Side-chain substitutions in a minibinder for a fungal hypersensitive response-inducing protein

The surface that the binder covered on this target, a hypersensitive response-inducing protein from sordariomyceta, was made of beta strands and neighboring loops, with a few hydrophobic side chains set among polar and charged ones. The binder was a helical protein of 64 residues. All structures and binding changes described here were computed, and none was measured.

Target sequence: MQFSTAIVVLASAMSASAETLFSVSDFTAACIPHSSQCSYNFKVLQPGTGETTGVTCSAQKTSDGTLPAVTDGTCTDSARTWTISKPAAGGLTLTVSQQVSAASSQSGSYTIPASDLTTSQTGASVQQSYTGPTAFDLSD

Starting binder sequence: DKLEEFVGQFLYFIKRLYRKTGSTKKARKEIKIAISDLRKNFDTTDPRTKEAIKLFKKILKALA

Folding the sequences together gives this model.
């Protein structure tokens, strides 16, 4: 019986004050031309857990051609939830959360800068979409 | 799979908690709560749930 082996694994070299809680991949966000609908789609994976398949998270919301806030984001077959908020300085803040026990939860965030949000015109329709990297980390 | 997600998320959480606080008391308290969560929220007849509880108990004992 090797009772001490688990403790050694916890002593890894940690670096920054902000830590990656989740990794986002395949991130897309767009308001649909000639439509009141905007959509968010992405995959979320927690690094360092052995997790290899990310969970799929999505929402479709009615908006005015701009990417809307999301307060009720869910993910398929997962306890992870997410939100999009719109900071006063511009951009979008994505937060993913998960309750890790009855007493504790973990959240990670990333703020999409306004420069990664592009407004396009398709005929008479003017709509916003995300044009930045499709992968980024969420940290606390 | 929600069981696999819970276990992985909790192990990552406990690693960060112990690294940031150095506190075996805080880590042990959280592990005890998570063992209770496994018993309450997952099928205890499932071998994978039993394996998860056994792992958490081993870590708890190692931090004693």
């Amino acid at each position: 019986m090797q009772f001490s082996t688990a403790i050694v694994v916890l002593a890894s070299a940690m670096s920054a004050s902000a830590e990656t809680l989740f990794s986002v991949s395949d991130f897309t966000a767009a308001c649909i031309p000639h439509s009141s609908q905007c959509s968010y789609n992405f995959k979320v994976l927690q690094p360092g857990t052995g997790e290899t398949t990310g969970v799929t998270c999505s929402a479709q919301k009615t908006s005015d051609g701009t990417l809307p806030a999301v307060t009720d984001g869910t993910c398929t077959d997962s306890a992870r939830t997410w939100t999009i908020s719109k900071p006063a300085a511009g951009g979008l803040t994505l937060t993913v959360s998960q309750q890790v026990s009855a007493a504790s939860s973990q959240s990670g965030s990333y703020t999409i800068p306004a420069s990664d949000l592009t407004t396009s015109q398709t005929g008479a329709s003017v709509q916003q979409s995300y044009t930045g990297p499709t992968a980024f980390d969420l940290s606390d | 799979d929600k069981l696999e997600e819970f276990v992985g998320q909790f192990l990552y959480f406990i690693k960060r908690l112990y690294r940031k606080t150095g506190s075996t008391k805080k880590a042990r308290k959280e592990i005890k709560i998570a063992i209770s969560d496994l018993r309450k929220n997952f099928d205890t007849t499932d071998p994978r749930t039993k394996e998860a509880i056994k792992l958490f108990k081993k870590i708890l004992k190692a931090l004693a």

Helix 1 of the binder made most of the starting contacts, running from target S78 and R80, past Q46, Q98 and L21, to E19 and D140. Helix 2 met the turn spanning target S101 to S104. Each design was built on the running best, initially this starting sequence, and compared with it.

The first design combined F13→L and R16→S and was predicted to weaken binding greatly. In helix 1, F13 had rested against target V100, S104 and Q106, while R16 had formed salt bridges with target E19 and D140, hydrogen-bonded to Q106 and lain against L21. The variant could not be placed reliably on the target. Two smaller side chains may have left too little contact, although their effects could not be separated.

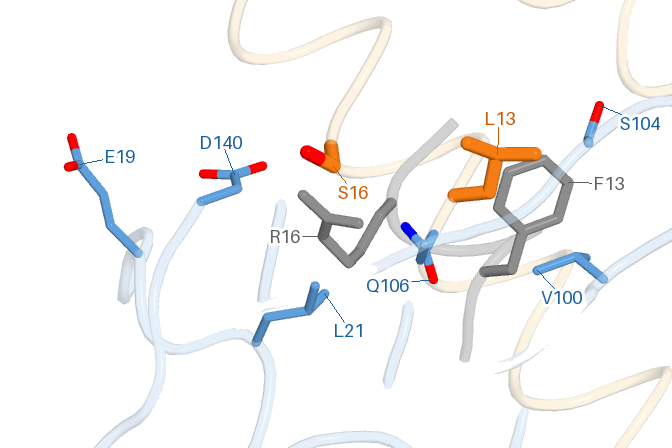
F13→L and R16→S, with old side chains in gray, new ones in orange and target residues, including E19, V100, Q106 and D140, in blue. These views use one predicted model apiece and draw its polar contacts as dashes; a bond that most other predictions lack is treated as absent in the text.

On its own, Q9→R in helix 1 was computed to be unfavorable. The glutamine had hydrogen-bonded to target Q46 and touched Q98. Arginine kept only the Q98 contact and brought its positive charge near target R80, a likely source of repulsion. The binder shifted, and its K2 and E5 lost a contact and a hydrogen bond, respectively, with target S78.

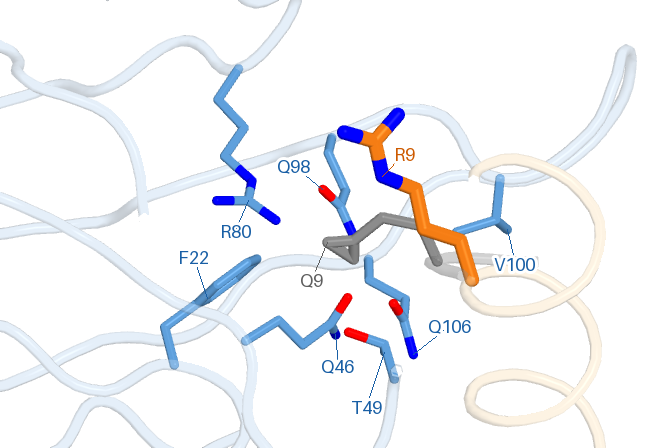
Q9→R beside target Q46, R80 and Q98.

Q9→Y was expected to reduce affinity sharply. No dependable pose emerged to replace the glutamine's contacts with target Q46 and Q98. Tyrosine is uncharged, so repulsion could not be the whole problem at this position; a rigid ring may simply have fitted poorly between these polar groups.

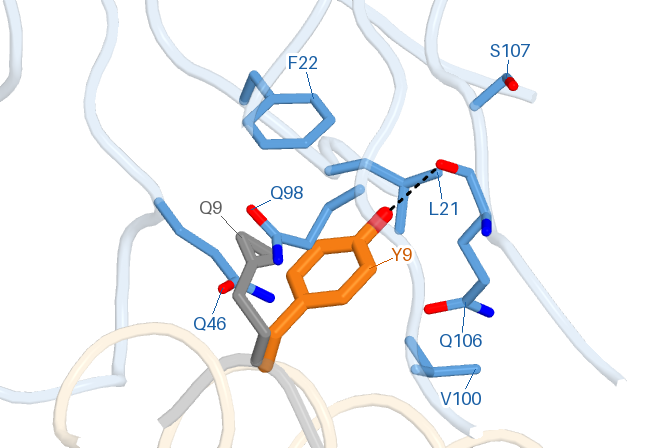
Q9→Y with target Q46, Q98 and V100.

Pairing E5→W with Q9→M was also computed to be strongly unfavorable. E5, early in helix 1, had made a salt bridge with target R80 and hydrogen bonds to S78, Q98 and the A79 backbone. The two largely nonpolar replacements could not reproduce the original polar network, which may be why the binder's placement became uncertain.

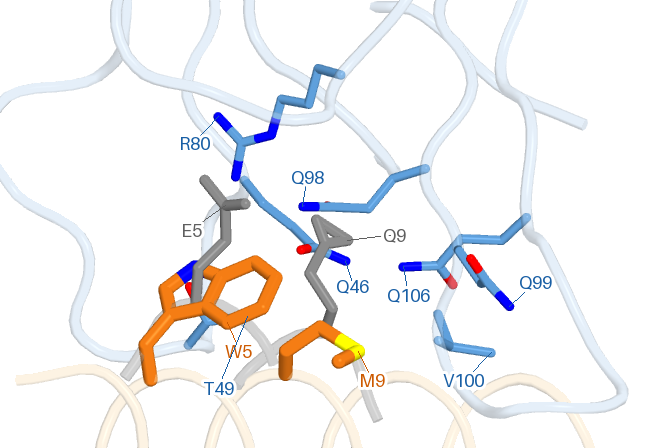
E5→W and Q9→M near target Q46, R80 and Q98.

E5→Q together with F6→M was predicted to weaken binding. F6, in helix 1, had only grazed target V100, and neither new residue held a consistent contact. Binder Q9 also let go of target Q46, and binder K2 of target S78. Glutamine has nearly the shape of glutamate, so the missing charge opposite target R80 was a plausible cause, though the methionine may have contributed.

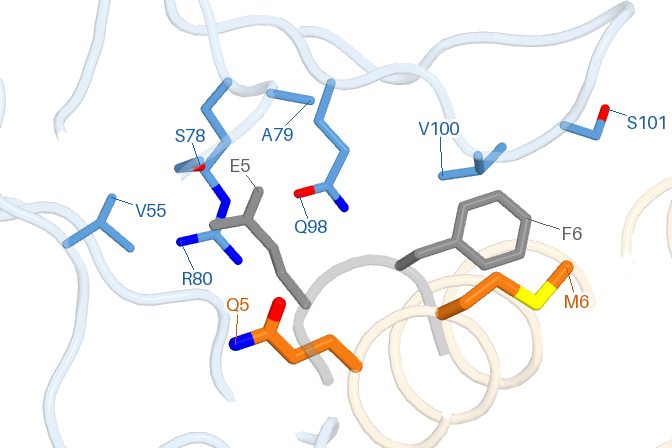
E5→Q and F6→M with target S78, R80 and V100.

The single substitution R16→Y was expected to reduce affinity. It removed the salt bridges to target E19 and D140 and left the binding mode unresolved. The broad phenol ring may have been a poor match for the space between those acids and target L21.

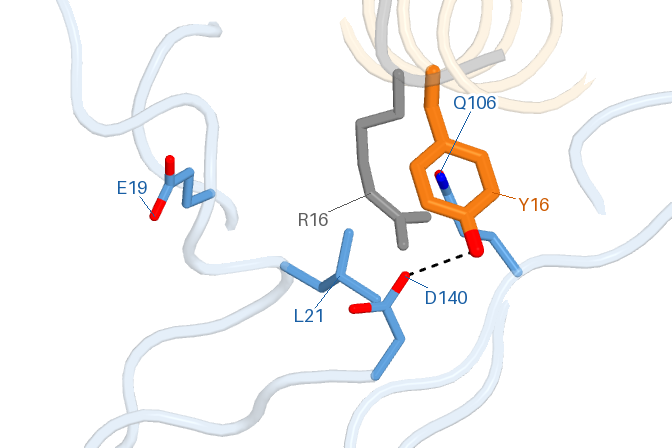
R16→Y among target E19, L21, Q106 and D140.

A design carrying E5→L and F10→V was computed to be unfavorable. Leucine could offer neither a charge to target R80 nor side-chain hydrogen bonds, and valine shortened a helix 1 residue that had just reached target V100. Without a trustworthy pose, the cost could not be assigned to either.

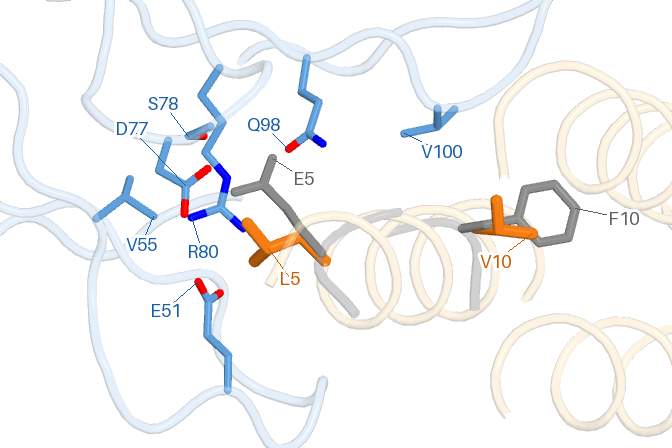
E5→L and F10→V, laid onto the earlier design's pose, with target S78, R80 and V100.

With F10→V and R16→E, binding was predicted to weaken substantially. The complex was poorly defined, but a glutamate in the arginine's place would have faced target E19 and D140, turning attraction into repulsion. The loss of the ring at binder position 10 may have added to this.

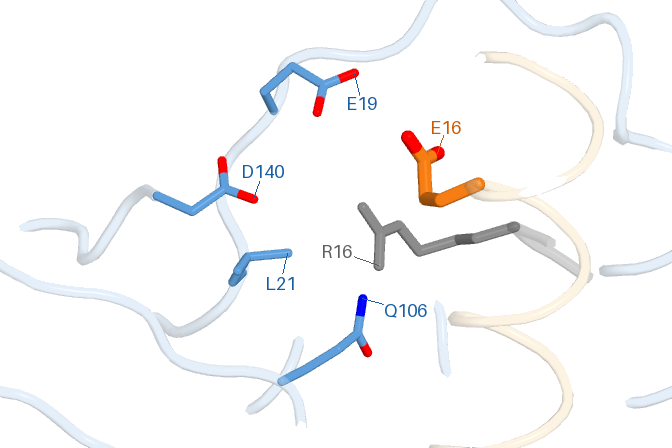
R16→E with target E19, L21 and D140.

Introducing E5→R and Q9→R was expected to reduce affinity. The salt bridge from E5 to target R80 was no longer possible, and the binder found no convincing position. Two new positive charges near that target arginine were probably unwelcome.

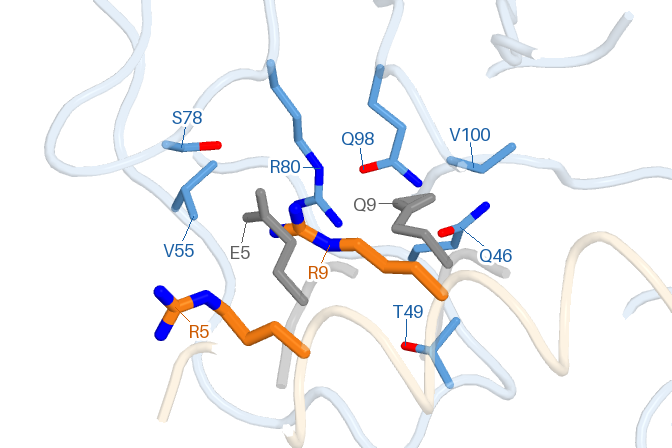
E5→R and Q9→R near target Q46, R80 and Q98.

The combination of G8→Q and Q9→Y was computed to be unfavorable. G8, in helix 1, had made only glancing contact with target T49, and tyrosine again displaced the glutamine facing target Q46 and Q98. The predicted loss was smaller than with tyrosine alone, but the pose was too uncertain to show why.

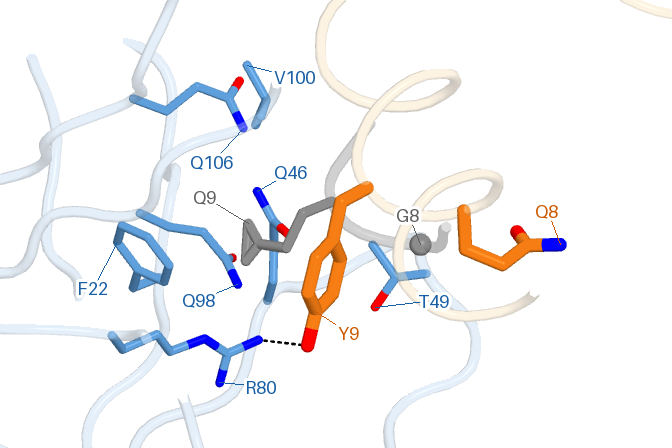
G8→Q and Q9→Y with target Q46, T49 and Q98.

F10→Y with Y12→W was predicted to weaken binding severely. Y12, midway along helix 1, had sat against target L21, Q46 and T49 and hydrogen-bonded to the T20 backbone. No reliable complex was obtained. The larger indole may have overfilled this site, or the added hydroxyl may have been unsuitable near target V100.

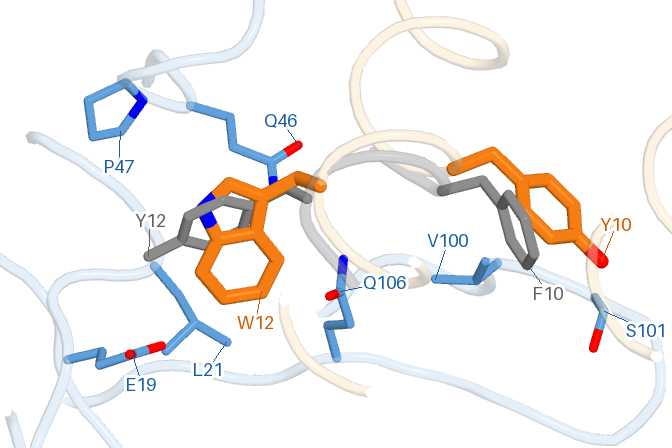
F10→Y and Y12→W with target L21, Q46 and V100.

R16→Q was expected to leave affinity about unchanged, and it was not carried forward. The glutamine made no lasting contact, and binder R19 lost its salt bridge to target E19. Meanwhile, binder D1 gained a backbone hydrogen bond to target D77, and binder E5 was no longer close to the like-charged target E51. Those changes may have compensated, but the arginine's salt bridges appeared to be dispensable.

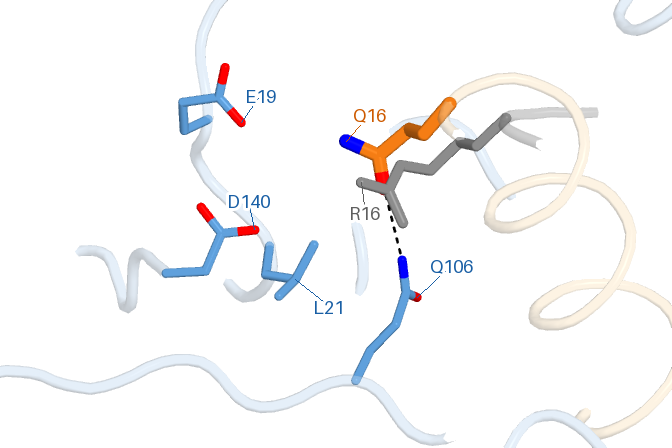
R16→Q facing target E19, L21 and D140.

Y12→H and I33→F together were computed to be roughly neutral, so the running best stayed as it was. Histidine gave up target T20 and L21, hydrogen-bonding to Q46 and lying against G48 and T49. In helix 2, phenylalanine rested on target A103, where isoleucine had only brushed the turn. Binder Q9 switched its hydrogen bond from target Q46 to the Q99 backbone. Gains and losses seemed to balance.

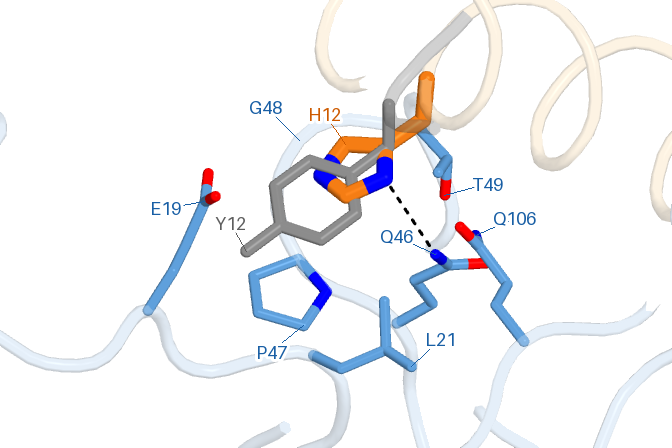
Y12→H with target L21, Q46, G48 and T49.

A large reduction in affinity was expected for F10→N with K20→L. Leucine removed the helix 1 lysine's salt bridge to target D140, and asparagine put a polar amide where a ring had bordered target V100. Either could have mattered, and the model gave no credible pose to distinguish them.

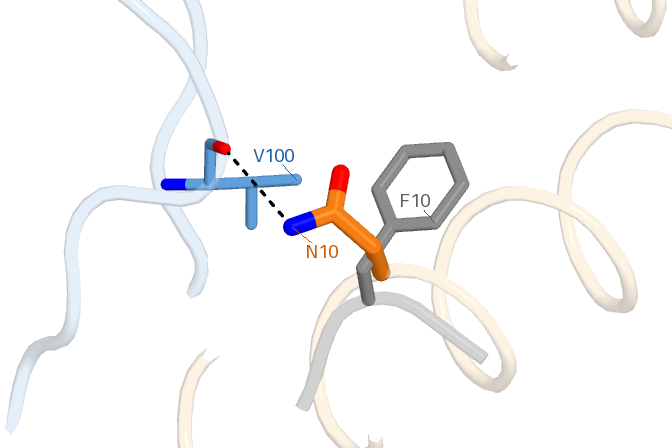
F10→N next to target V100.

K2→R combined with Q9→K was predicted to weaken binding. K2, at the start of helix 1, had leaned on target D77 and S78, and arginine preserved its charge. The variant's placement was unclear, but a lysine at binder position 9 could have met the same repulsion from target R80 inferred for arginine there.

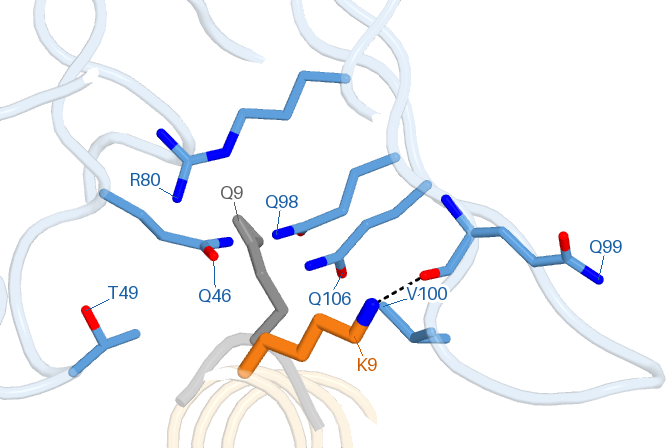
Q9→K near target Q46, R80 and Q98.

R16→H together with I33→V was expected to enhance affinity, and this design became the running best. Histidine stayed against target E19 and L21 and both touched and hydrogen-bonded to D140, so a compact polar ring seemed able to serve this acidic patch without salt bridges. Valine settled onto target A103. Binder F10 gained contact with target S101 and binder Y12 with target Q106, while binder K2 lost its contact with target S78 and binder E5 its hydrogen bond there. The helices may have seated better, but neither substitution was tried alone.

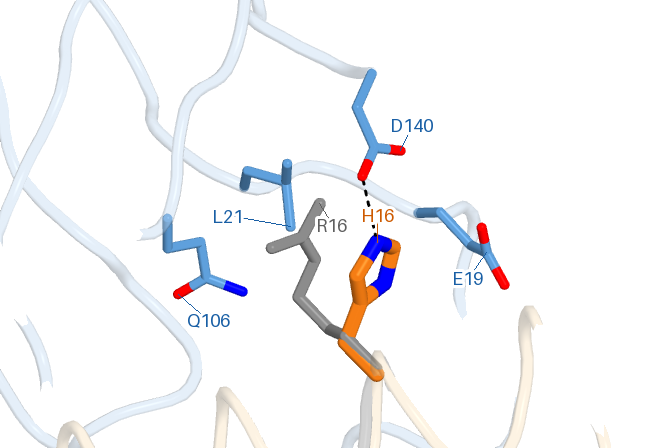
R16→H, with the old binder laid onto the new pose, among target E19, L21, Q106 and D140.

On that background, Y12→F was predicted to strengthen binding greatly, and it became the running best in turn. Removing the hydroxyl cost the hydrogen bond to the target T20 backbone, yet the ring kept its contacts with target L21, Q46, G48, T49 and Q106, and binder D37 picked up contact with target S101. The contacts alone did not explain so large a gain. One possibility is that the hydrogen bond had not repaid the cost of stripping water from the hydroxyl.

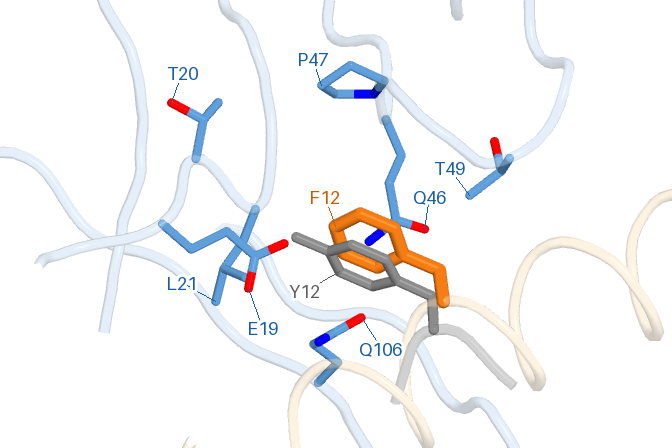
Y12→F with target T20, L21, Q46, T49 and Q106.

The best design overall thus carried Y12→F, R16→H and I33→V. It had a confidently modelled interface and was expected to bind far more strongly than the starting design.

Final binder sequence: DKLEEFVGQFLFFIKHLYRKTGSTKKARKEIKVAISDLRKNFDTTDPRTKEAIKLFKKILKALA

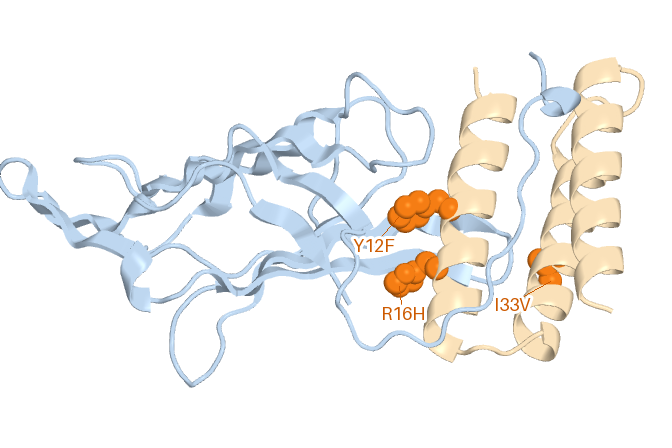
The whole final complex, with the target in pale blue, the binder in pale orange and the side chains that differ from the start as orange spheres.

For this target, the predictions favor an aromatic center on binder helix 1. Position 12 did best as phenylalanine, set among target L21, Q46, G48, T49 and Q106, with F13 against target V100, S104 and Q106 and F10 against target S101. Every design that changed F10 or F13 was computed to be unfavorable, though each also held another substitution. Opposite target E19 and D140, the favored arrangement was histidine at binder position 16, with R19 and K20 supplying the salt bridges. On helix 2, it was V33 on target A103, flanked by E30 and D37, which hydrogen-bonded to target S104 and the A102 backbone. Binder V7 and, from helix 3, E51 also met target F3, and binder I59 met target L10.

The predictions favor keeping glutamine at binder position 9, beside target Q98, and avoiding arginine or tyrosine there. They also lean toward keeping binder E5, although it was only changed in pairs and its starting contacts did not persist in the final interface. Tyrosine at position 16 is best avoided and, on the weaker evidence of paired substitutions, so are an acid at that position and tryptophan at position 12.